Design review of an antibody Fv against a DUF1806 domain-containing protein

The target, a DUF1806 domain-containing protein: MMKEVNTNELQELINSFANKDVFIHLETTNGSYATHYNEGFFNAGAFIRNVQIRYELGKVVGDAPHRVGLKMPHGWVYAQGITHFELDDQGRLLMAGLDNTGKLAVALEISETPFAY

The starting Fv: VH: QVQLQQSGPRLVRPSQTLSLTCAISGDSTSNVLAQWSWIRQSPSRGLEWLGRTYAVPNGGNDYAVSVKSRITVNPDTSRNQFTLQLNSVTPEDTALYYCARTQWRLHRITMTHFDYWGQGTLVTVSS VL: QSALTQPASVSGSPGQSITISCTGTSSDVGYRDNVNWYQQHPDKAPKVLLYEVSKRASGVSSRFSGSKSGNTASLTISGLQAEDQADYHCSSLNIDDLWVFGGGTKLTVL

A model of the two together, with the target as the first chain:
């Protein structure tokens, strides 16, 4: 079961995947939430599915909702709005951003094996 | 193993409030990935999704347009259950009522299908 | 009136293939892949057969397949068997994250 971010615990888990070849799932959407907050907005989203990276450094920054950054030699992966995390029984780090109404807006997942879709 | 057990009255008079309870075992209203829904079924309308509550403390709701003015779905974390209240019922609200679960899917930001269903409660609205 | 249109009934003989359609709009079935199919036997709650248009739920036979084109999703049952006699419901998650269902299809196996 996912729990609220504990910065020290999440930082240790992110450190444990550094300097390894890992698969990333990153997905974000403003979904129908955009029309809920402002009728002039449209739905937008982006995703990265099963991209393999090797990051040198990861950081958990700020207070809830948190920012997670993964630094690679030639770029970064960023996820803003992280509120919950879990290390699952397959050793995968699952991070999620849930808004104050309970809707999922961002997911960042790190695994040494590919995700099944 | 998740199980959903429904309870509530089977007869409600017109203009009153229909109230049903769904007790959860094998999962929790504190599961932040879960959404807890009510769905009803009648011969004339088939399945009709009524609304949901999100599992976070002070979480929001989404309701079907057709019932939005009359419906409330609330979690009860102390009893690990959630409730339906449908106000101002008429005979057209006579149906078989189900509770059911969906979850956020992290590998795609969307809800799953309804994976677990309660046993159903037939509610008759008549004088 | 249901939000999604399904035929009221379909029939077939054992061994045949049948297809059940589910027609919605660009704001639901045509929006994305949150299209699901449920099987319901008498006096039972619905049970998922297919999710995300074409993925089979655990334990569901490969005789069940699904597809989508435009605003219409289809459930195909090949090699029809007596136990397939049931009601079949489609659902879609619309652009506002509200679930809509079809009216249901009664499948009779002759």
């Amino acid at each position: 079961m996912m729990k609220e971010v504990n910065t020290n615990e999440l930082q240790e888990l992110i450190n444990s995947f550094a300097n390894k070849d890992v698969f990333i799932h990153l997905e974000t959407t403003n979904g129908s939430y955009a029309t809920h907050y402002n009728e002039g907005f449209f739905n937008a989203g982006a995703f990265i599915r099963n991209v393999q990276i090797r990051y040198e450094l990861g950081k958990v920054v700020g207070d809830a909702p948190h920012r997670v950054g993964l630094k690679m030699p030639h770029g970064w992966v960023y996820a803003q709005g992280i509120t919950h995390f879990e290390l699952d029984d397959q050793g995968r780090l699952l991070m999620a951003g849930l808004d104050n109404t309970g809707k999922l807006a961002v997911a960042l997942e790190i695994s040494e094996t590919p995700f099944a879709y | 193993q998740v199980q959903l057990q429904q309870s509530g009255p089977r007869l409600v008079r017109p203009s009153q409030t229909l109230s049903l309870t769904c007790a959860i075992s094998g999962d929790s209203t504190s599961n932040v990935l879960a959404q807890w829904s009510w769905i009803r079924q009648s011969p004339s309308r088939g399945l009709e999704w009524l609304g949901r509550t999100y599992a976070v403390p002070n979480g929001g709701n989404d309701y079907a347009v057709s019932v939005k003015s009359r419906i409330t779905v609330n979690p009860d974390t102390s009893r690990n259950q959630f409730t339906l209240q449908l106000n101002s019922v008429t005979p057209e609200d006579t149906a078989l009522y189900y509770c059911a679960r969906t979850q956020w899917r992290l590998h795609r930001i969307t809800m799953t299908h309804f994976d677990y269903w309660g046993q159903g409660t037939l509610v008759t609205v008549s004088s | 009136q249901s939000a999604l249109t399904q035929p009221a009934s379909v029939s077939g003989s054992p061994g045949q293939s049948i297809t059940i359609s589910c027609t919605g709009t660009s704001s639901d079935v045509g929006y994305r892949d949150n299209v699901n199919w449920y099987q319901q036997h008498p006096d039972k709650a619905p049970k998922v057969l297919l999710y995300e248009v074409s993925k089979r739920a655990s334990g569901v036979s490969s005789r069940f397949s699904g597809s989508k084109s435009g605003n219409t999703a289809s459930l195909t049952i090949s090699g029809l068997q007596a136990e397939d006699q049931a009601d079949y419901h489609c659902s879609s998650l619309n652009i506002d994250d509200l679930w809509v269902f079809g009216g249901g299809t009664k499948l009779t196996v002759l």

Binder residues carry HC or LC for the heavy or light chain, and all others are the target's. Numbering is sequential along each chain. Every structure and outcome here is a computed prediction, untested by experiment.

The site spans several target strands and the loop around K103. In the starting model, CDR-H3 reaches from that loop across H25 and E27 to F115 and Y117. CDR-H1 meets M2, H84 and L98, CDR-H2 lies along T101 to K103, and CDR-L3 touches S32.

The first variant is HC N31F + W104I. HC N31 in CDR-H1 grazes target M1, while HC W104 in CDR-H3 rests on K103 and L104 and hydrogen-bonds to the G102 backbone. This binder is predicted to stick far worse than the start, which remains the current lead. No reliable pose emerges, so contacts cannot explain the loss or divide it between the mutations.

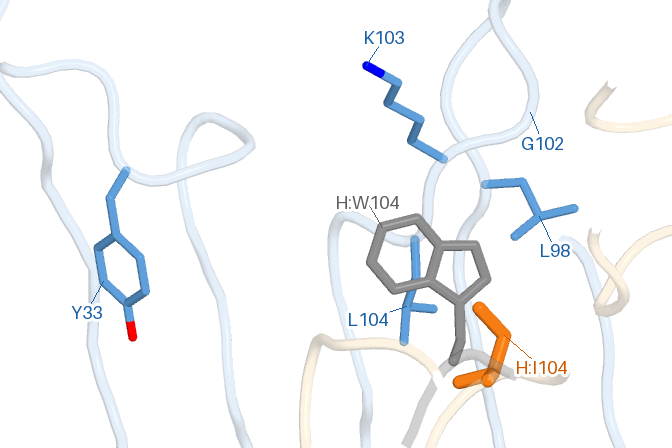
HC W104I near target G102, K103 and L104, with the old side chain gray, the new one orange and target residues blue. Throughout, dashed lines are the polar contacts of just the one model drawn; a bond that most other predictions lack is treated as absent in the text.

HC H107L replaces a CDR-H3 histidine that touches target F115 and Y117 and hydrogen-bonds to E109 and, through its backbone, H25. The modelled complex is more stable, and this becomes the current lead. Leucine gives up those bonds and lies against H25, F115 and Y117, suggesting that these rings favor a nonpolar partner.

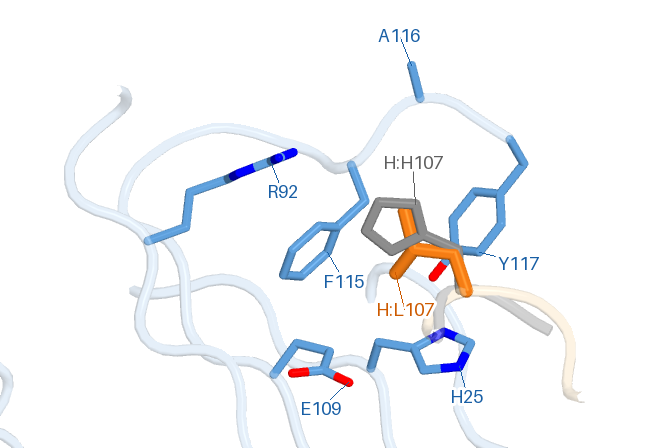
HC H107L beside target H25, E109, F115 and Y117.

HC V32T + L106T changes a CDR-H1 valine on target H84 and L98, and a CDR-H3 leucine on M2, L94, L104 and E109. The sequence is predicted to bind far more loosely than the current lead. It has no dependable pose; burying hydroxyls against largely nonpolar surfaces may be costly, but neither mutation is isolated.

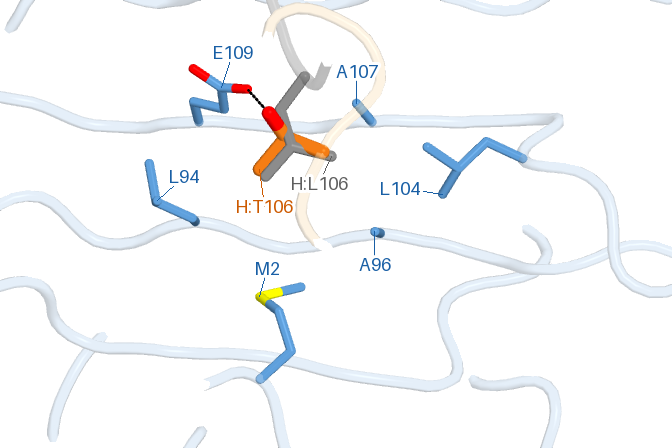
HC L106T among target M2, L94, L104 and E109.

HC L107S shortens the leucine lying on target H25, F115 and Y117. The change reduces predicted affinity. Serine keeps Y117 and makes a backbone hydrogen bond to H25 but loses F115, probably being too small and polar to cover the patch.

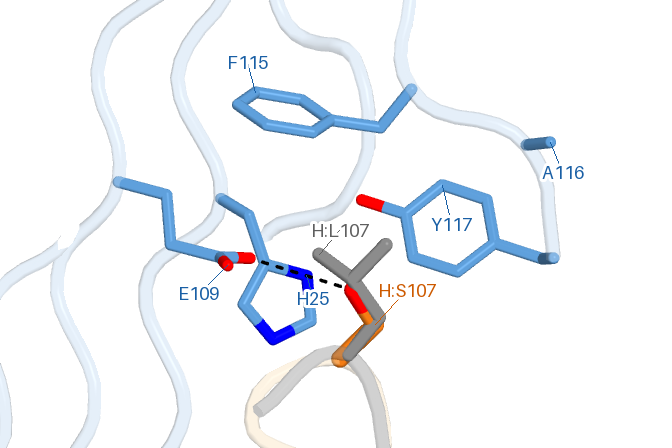
HC L107S with target H25, F115 and Y117.

In HC L33I + I109D, the original CDR-H1 leucine touches target M2. The CDR-H3 isoleucine contacts E27, T29, L104, V106 and A107, with a backbone hydrogen bond to E27. Computed affinity trails the current lead by a wide margin. No trustworthy pose is available, though a carboxylate beside E27 and nonpolar side chains is a plausible liability.

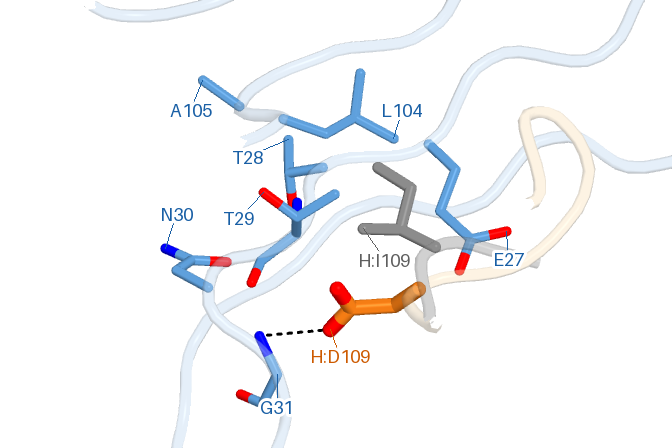
HC I109D near target E27, T29 and L104.

HC V32W + G59D enlarges the valine on target H84 and L98 and replaces a CDR-H2 glycine that skims N100 and T101. Against the current lead, predicted binding is much weaker. Tryptophan adds M2 and A96, while aspartate finds no steady partner. Crowding or lost glycine flexibility could outweigh the extra contact.

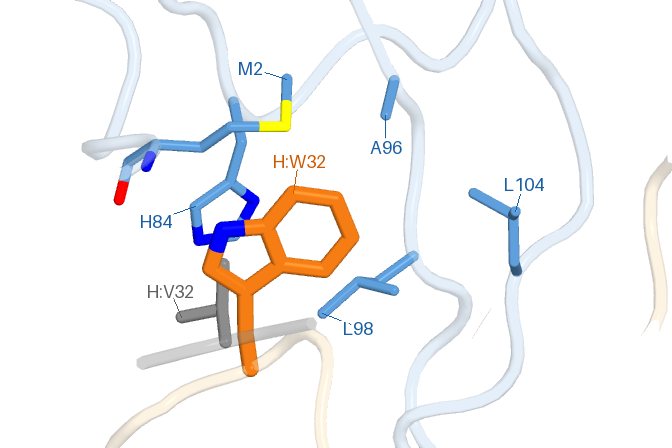
HC V32W among target M2, H84, A96 and L98.

HC N31I + V56G alters an asparagine now resting on target M1 and a CDR-H2 valine that brushes T101 and G102. This binder is expected to stick less well than the current lead. Neither new residue holds a contact, and HC L33 and HC L106 both lose M2. A looser grip on the target's N-terminus may matter more than the contacts gained elsewhere.

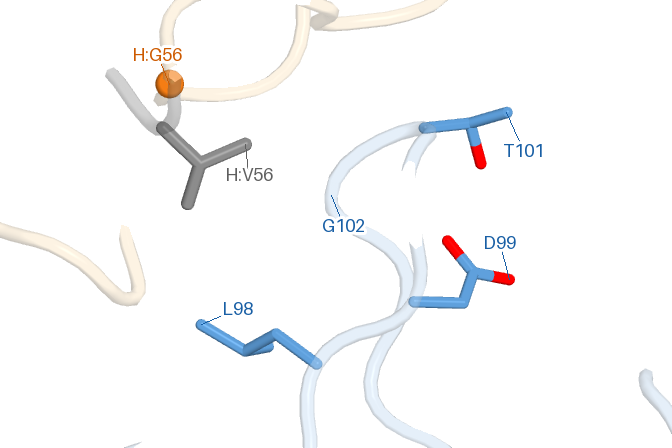
HC V56G near target T101 and G102.

HC V32T + W104Q changes the valine on target H84 and L98 and the tryptophan along G102 to L104. The modelled complex is far less stable. Both positions keep their partners, and glutamine adds a hydrogen bond to the L104 backbone, although LC K55 loses its bond to the Y117 backbone. These contacts do not readily explain so large a drop.

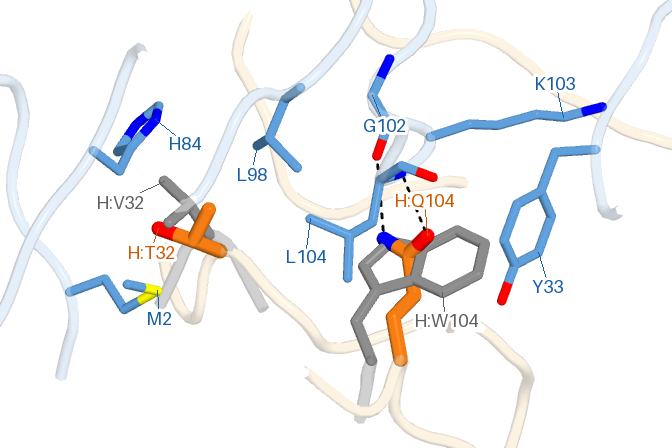
HC V32T + W104Q with target H84, L98, G102, K103 and L104.

HC V56A + LC D97Y changes residues at the margin: the valine brushes target T101 and G102, and the CDR-L3 aspartate now just reaches S32. The sequence is predicted to bind more tightly, and both mutations enter the current lead. Alanine has no steady contact, whereas tyrosine lies against S32 and K103. That new packing is a likely contributor, though neither mutation is tested alone.

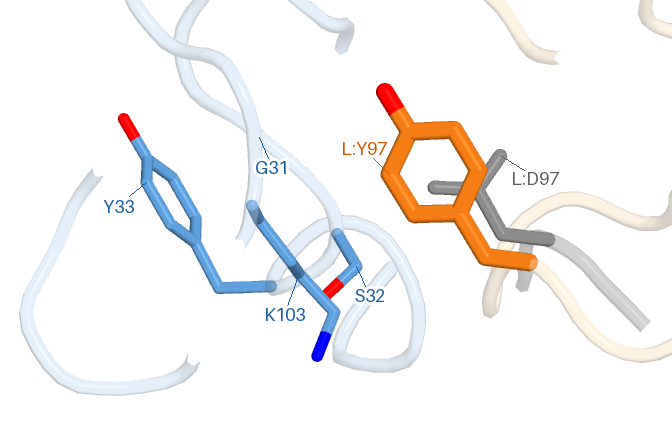
LC D97Y beside target S32 and K103.

HC W104Q, now by itself, replaces the tryptophan that covers target K103 and L104 and bonds to G102. Predicted affinity falls. Glutamine again bonds to the G102 and L104 backbone, while LC Y31 loses its bond to N43. The added polar contact apparently does not repay the loss of the broad indole surface.

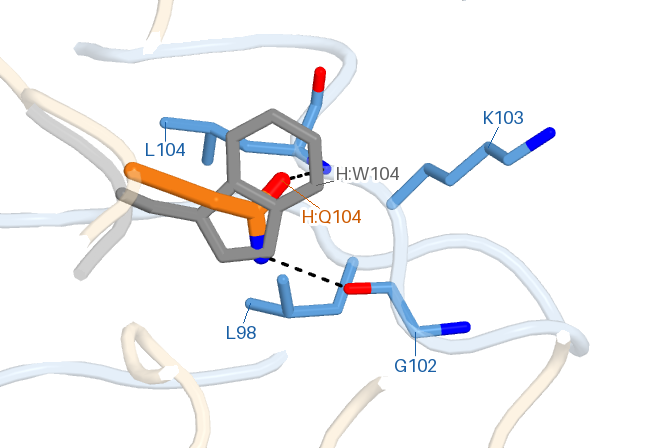
HC W104Q against target G102, K103 and L104.

HC W104Q + T112W pairs the same replacement with a change to a CDR-H3 threonine that has no steady target contact. Computed affinity exceeds that of the current lead, and both mutations are carried forward. The new tryptophan rests on K103, and HC Y54 gains contact with T101 and a hydrogen bond to K103, although the positively charged HC R52 also ends up near that lysine. Since glutamine alone is unfavorable, the gain points to HC T112W, perhaps because its ring shelters the lysine's aliphatic stem.

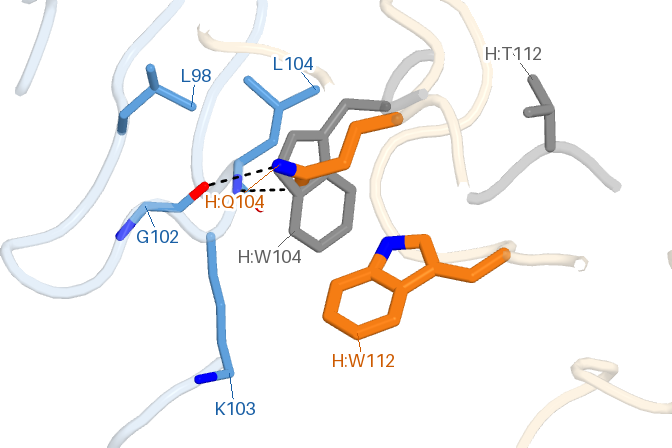
HC W104Q + T112W around target G102, K103 and L104.

HC R105M + LC Y97Q replaces a CDR-H3 arginine that grazes target L104 and the tyrosine now on G31 and K103. Predicted binding is weaker than for the current lead. Methionine stays marginal, glutamine touches S32 and K103, and LC R32 no longer leans on N43. Losing a ring beside K103 may be the cost, but the arginine could also matter.

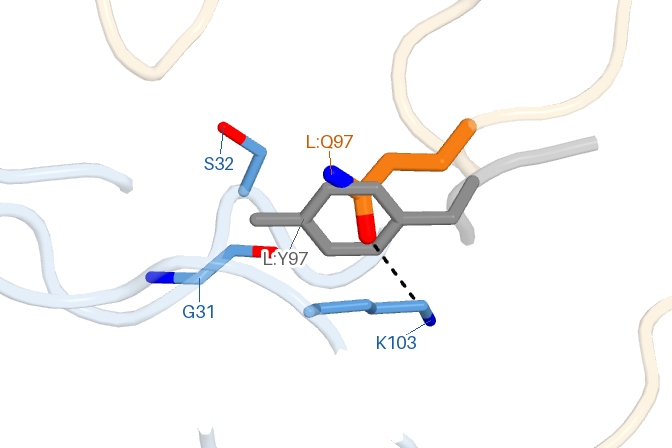
LC Y97Q with target G31, S32 and K103.

HC L107Y replaces the leucine on target H25, F115 and Y117, whose backbone now bonds to R49. This binder is predicted to stick worse than the current lead. Tyrosine keeps H25 and Y117 and both touches and hydrogen-bonds to R49, but leaves F115. Its long, flat side chain probably fits the patch less closely.

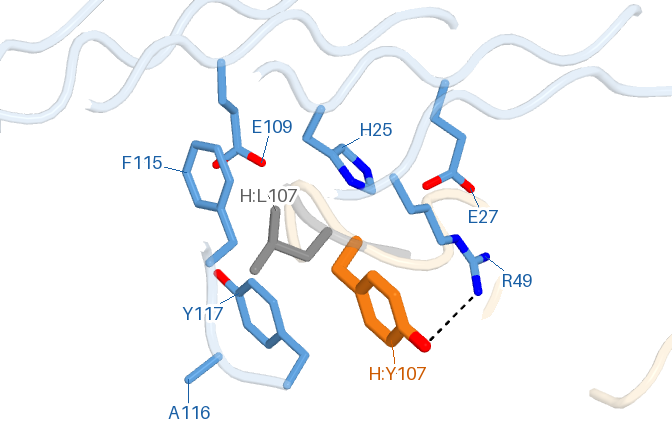
HC L107Y among target H25, R49, F115 and Y117.

HC V32H + LC Y97L changes the valine on target H84 and L98 and the tyrosine on G31 and K103. The computed complex is much less stable. Histidine keeps the valine's partners, leucine meets Y33 and K103, and HC T110 loses T29. A larger polar residue against L98, the missing tyrosine ring, or both could be responsible.

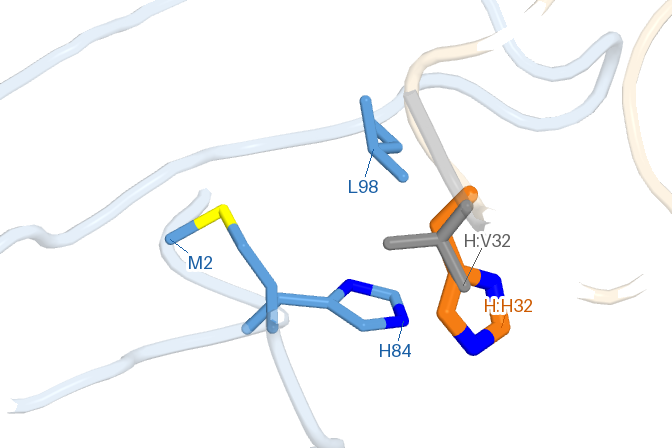
HC V32H beside target M2, H84 and L98.

HC L107Q puts an amide in place of the leucine on target H25, F115 and Y117. The sequence is predicted to bind far more loosely. Glutamine keeps F115 and Y117 and bonds to E109, but the H25 contact and R49 bond disappear, as does the bond from HC Y54 to K103. As with the original histidine, bonding to E109 seems a poor substitute for nonpolar packing.

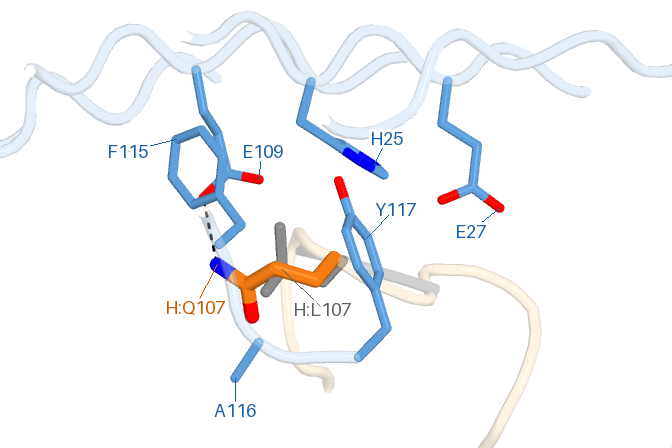
HC L107Q with target H25, E109, F115 and Y117.

HC Q104Y replaces the glutamine bonded to the backbone of target G102 and L104. The change lowers modelled affinity. Tyrosine still touches K103 and L104 and bonds to L104, but not to G102, and HC Y54 loses its T101 contact and K103 bond. Tryptophan and glutamine both bond to G102, so that interaction may count for more than simply having a ring.

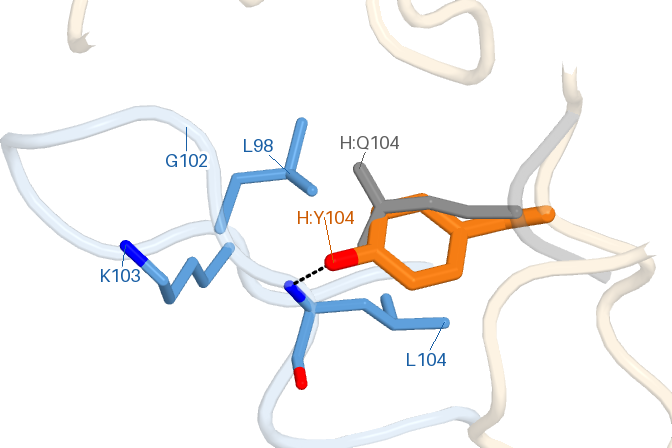
HC Q104Y against target G102, K103 and L104.

HC L107P + W112E changes the leucine on target H25, F115 and Y117 and the tryptophan on K103. Predicted affinity falls far behind the current lead. The pose shifts: proline still meets the same rings, but glutamate holds no contact, and K103 loses its bond to HC Y54 and its salt bridge to HC D62. A constrained loop and an uncovered lysine are both plausible causes.

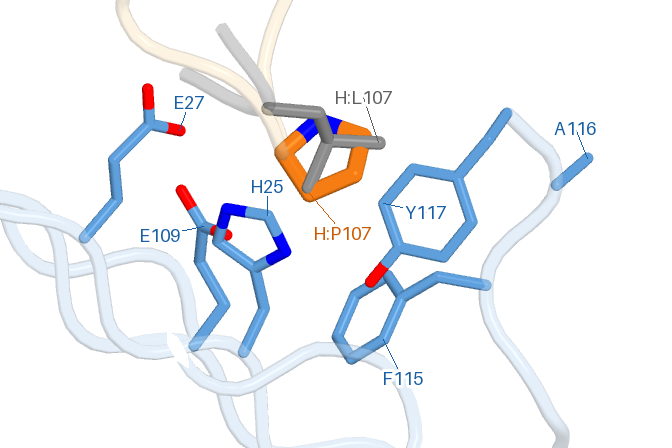
HC L107P near target H25, F115 and Y117.

The best design carries HC V56A + W104Q + H107L + T112W with LC D97Y, and is predicted to bind far better than the start, with a confidently modelled interface.

Its sequence: VH: QVQLQQSGPRLVRPSQTLSLTCAISGDSTSNVLAQWSWIRQSPSRGLEWLGRTYAAPNGGNDYAVSVKSRITVNPDTSRNQFTLQLNSVTPEDTALYYCARTQQRLLRITMWHFDYWGQGTLVTVSS VL: QSALTQPASVSGSPGQSITISCTGTSSDVGYRDNVNWYQQHPDKAPKVLLYEVSKRASGVSSRFSGSKSGNTASLTISGLQAEDQADYHCSSLNIDYLWVFGGGTKLTVL

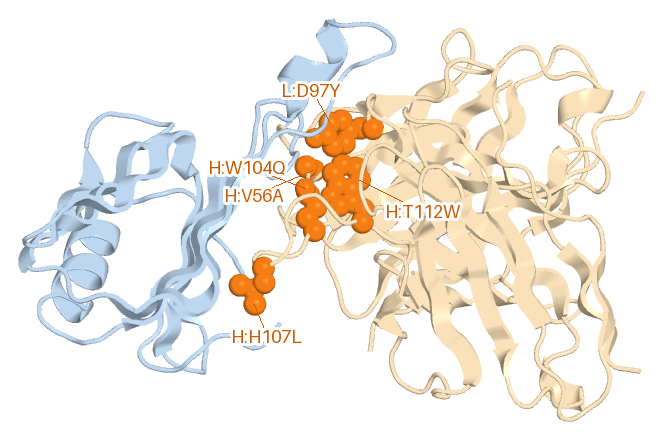
The whole final complex, with the target pale blue, the binder pale orange and side chains that differ from the start as orange spheres.

The predictions favor a binder that lays aliphatic CDR-H3 side chains across this target's strands. The clearest case is HC 107, where leucine suits target H25, F115 and Y117 better than histidine, serine, tyrosine or glutamine. They also favor keeping HC L106 on M2, L94 and L104, HC I109 by E27 and L104, and the compact HC V32 on H84 and L98, although that evidence comes only from paired mutations.

Around target K103, the models favor aromatic cover from HC W112, HC Y54 and probably LC Y97, alongside the HC D62 salt bridge. HC 104 appears to need a hydrogen-bond donor that reaches the G102 backbone. Glutamine serves, but tryptophan does better in the direct comparison, and tryptophan at both HC 104 and HC 112 is untested. The predictions argue against polar or charged residues at the aliphatic positions, extra bulk at HC 32 or HC 107, and trading well-fitted nonpolar packing for an added hydrogen bond.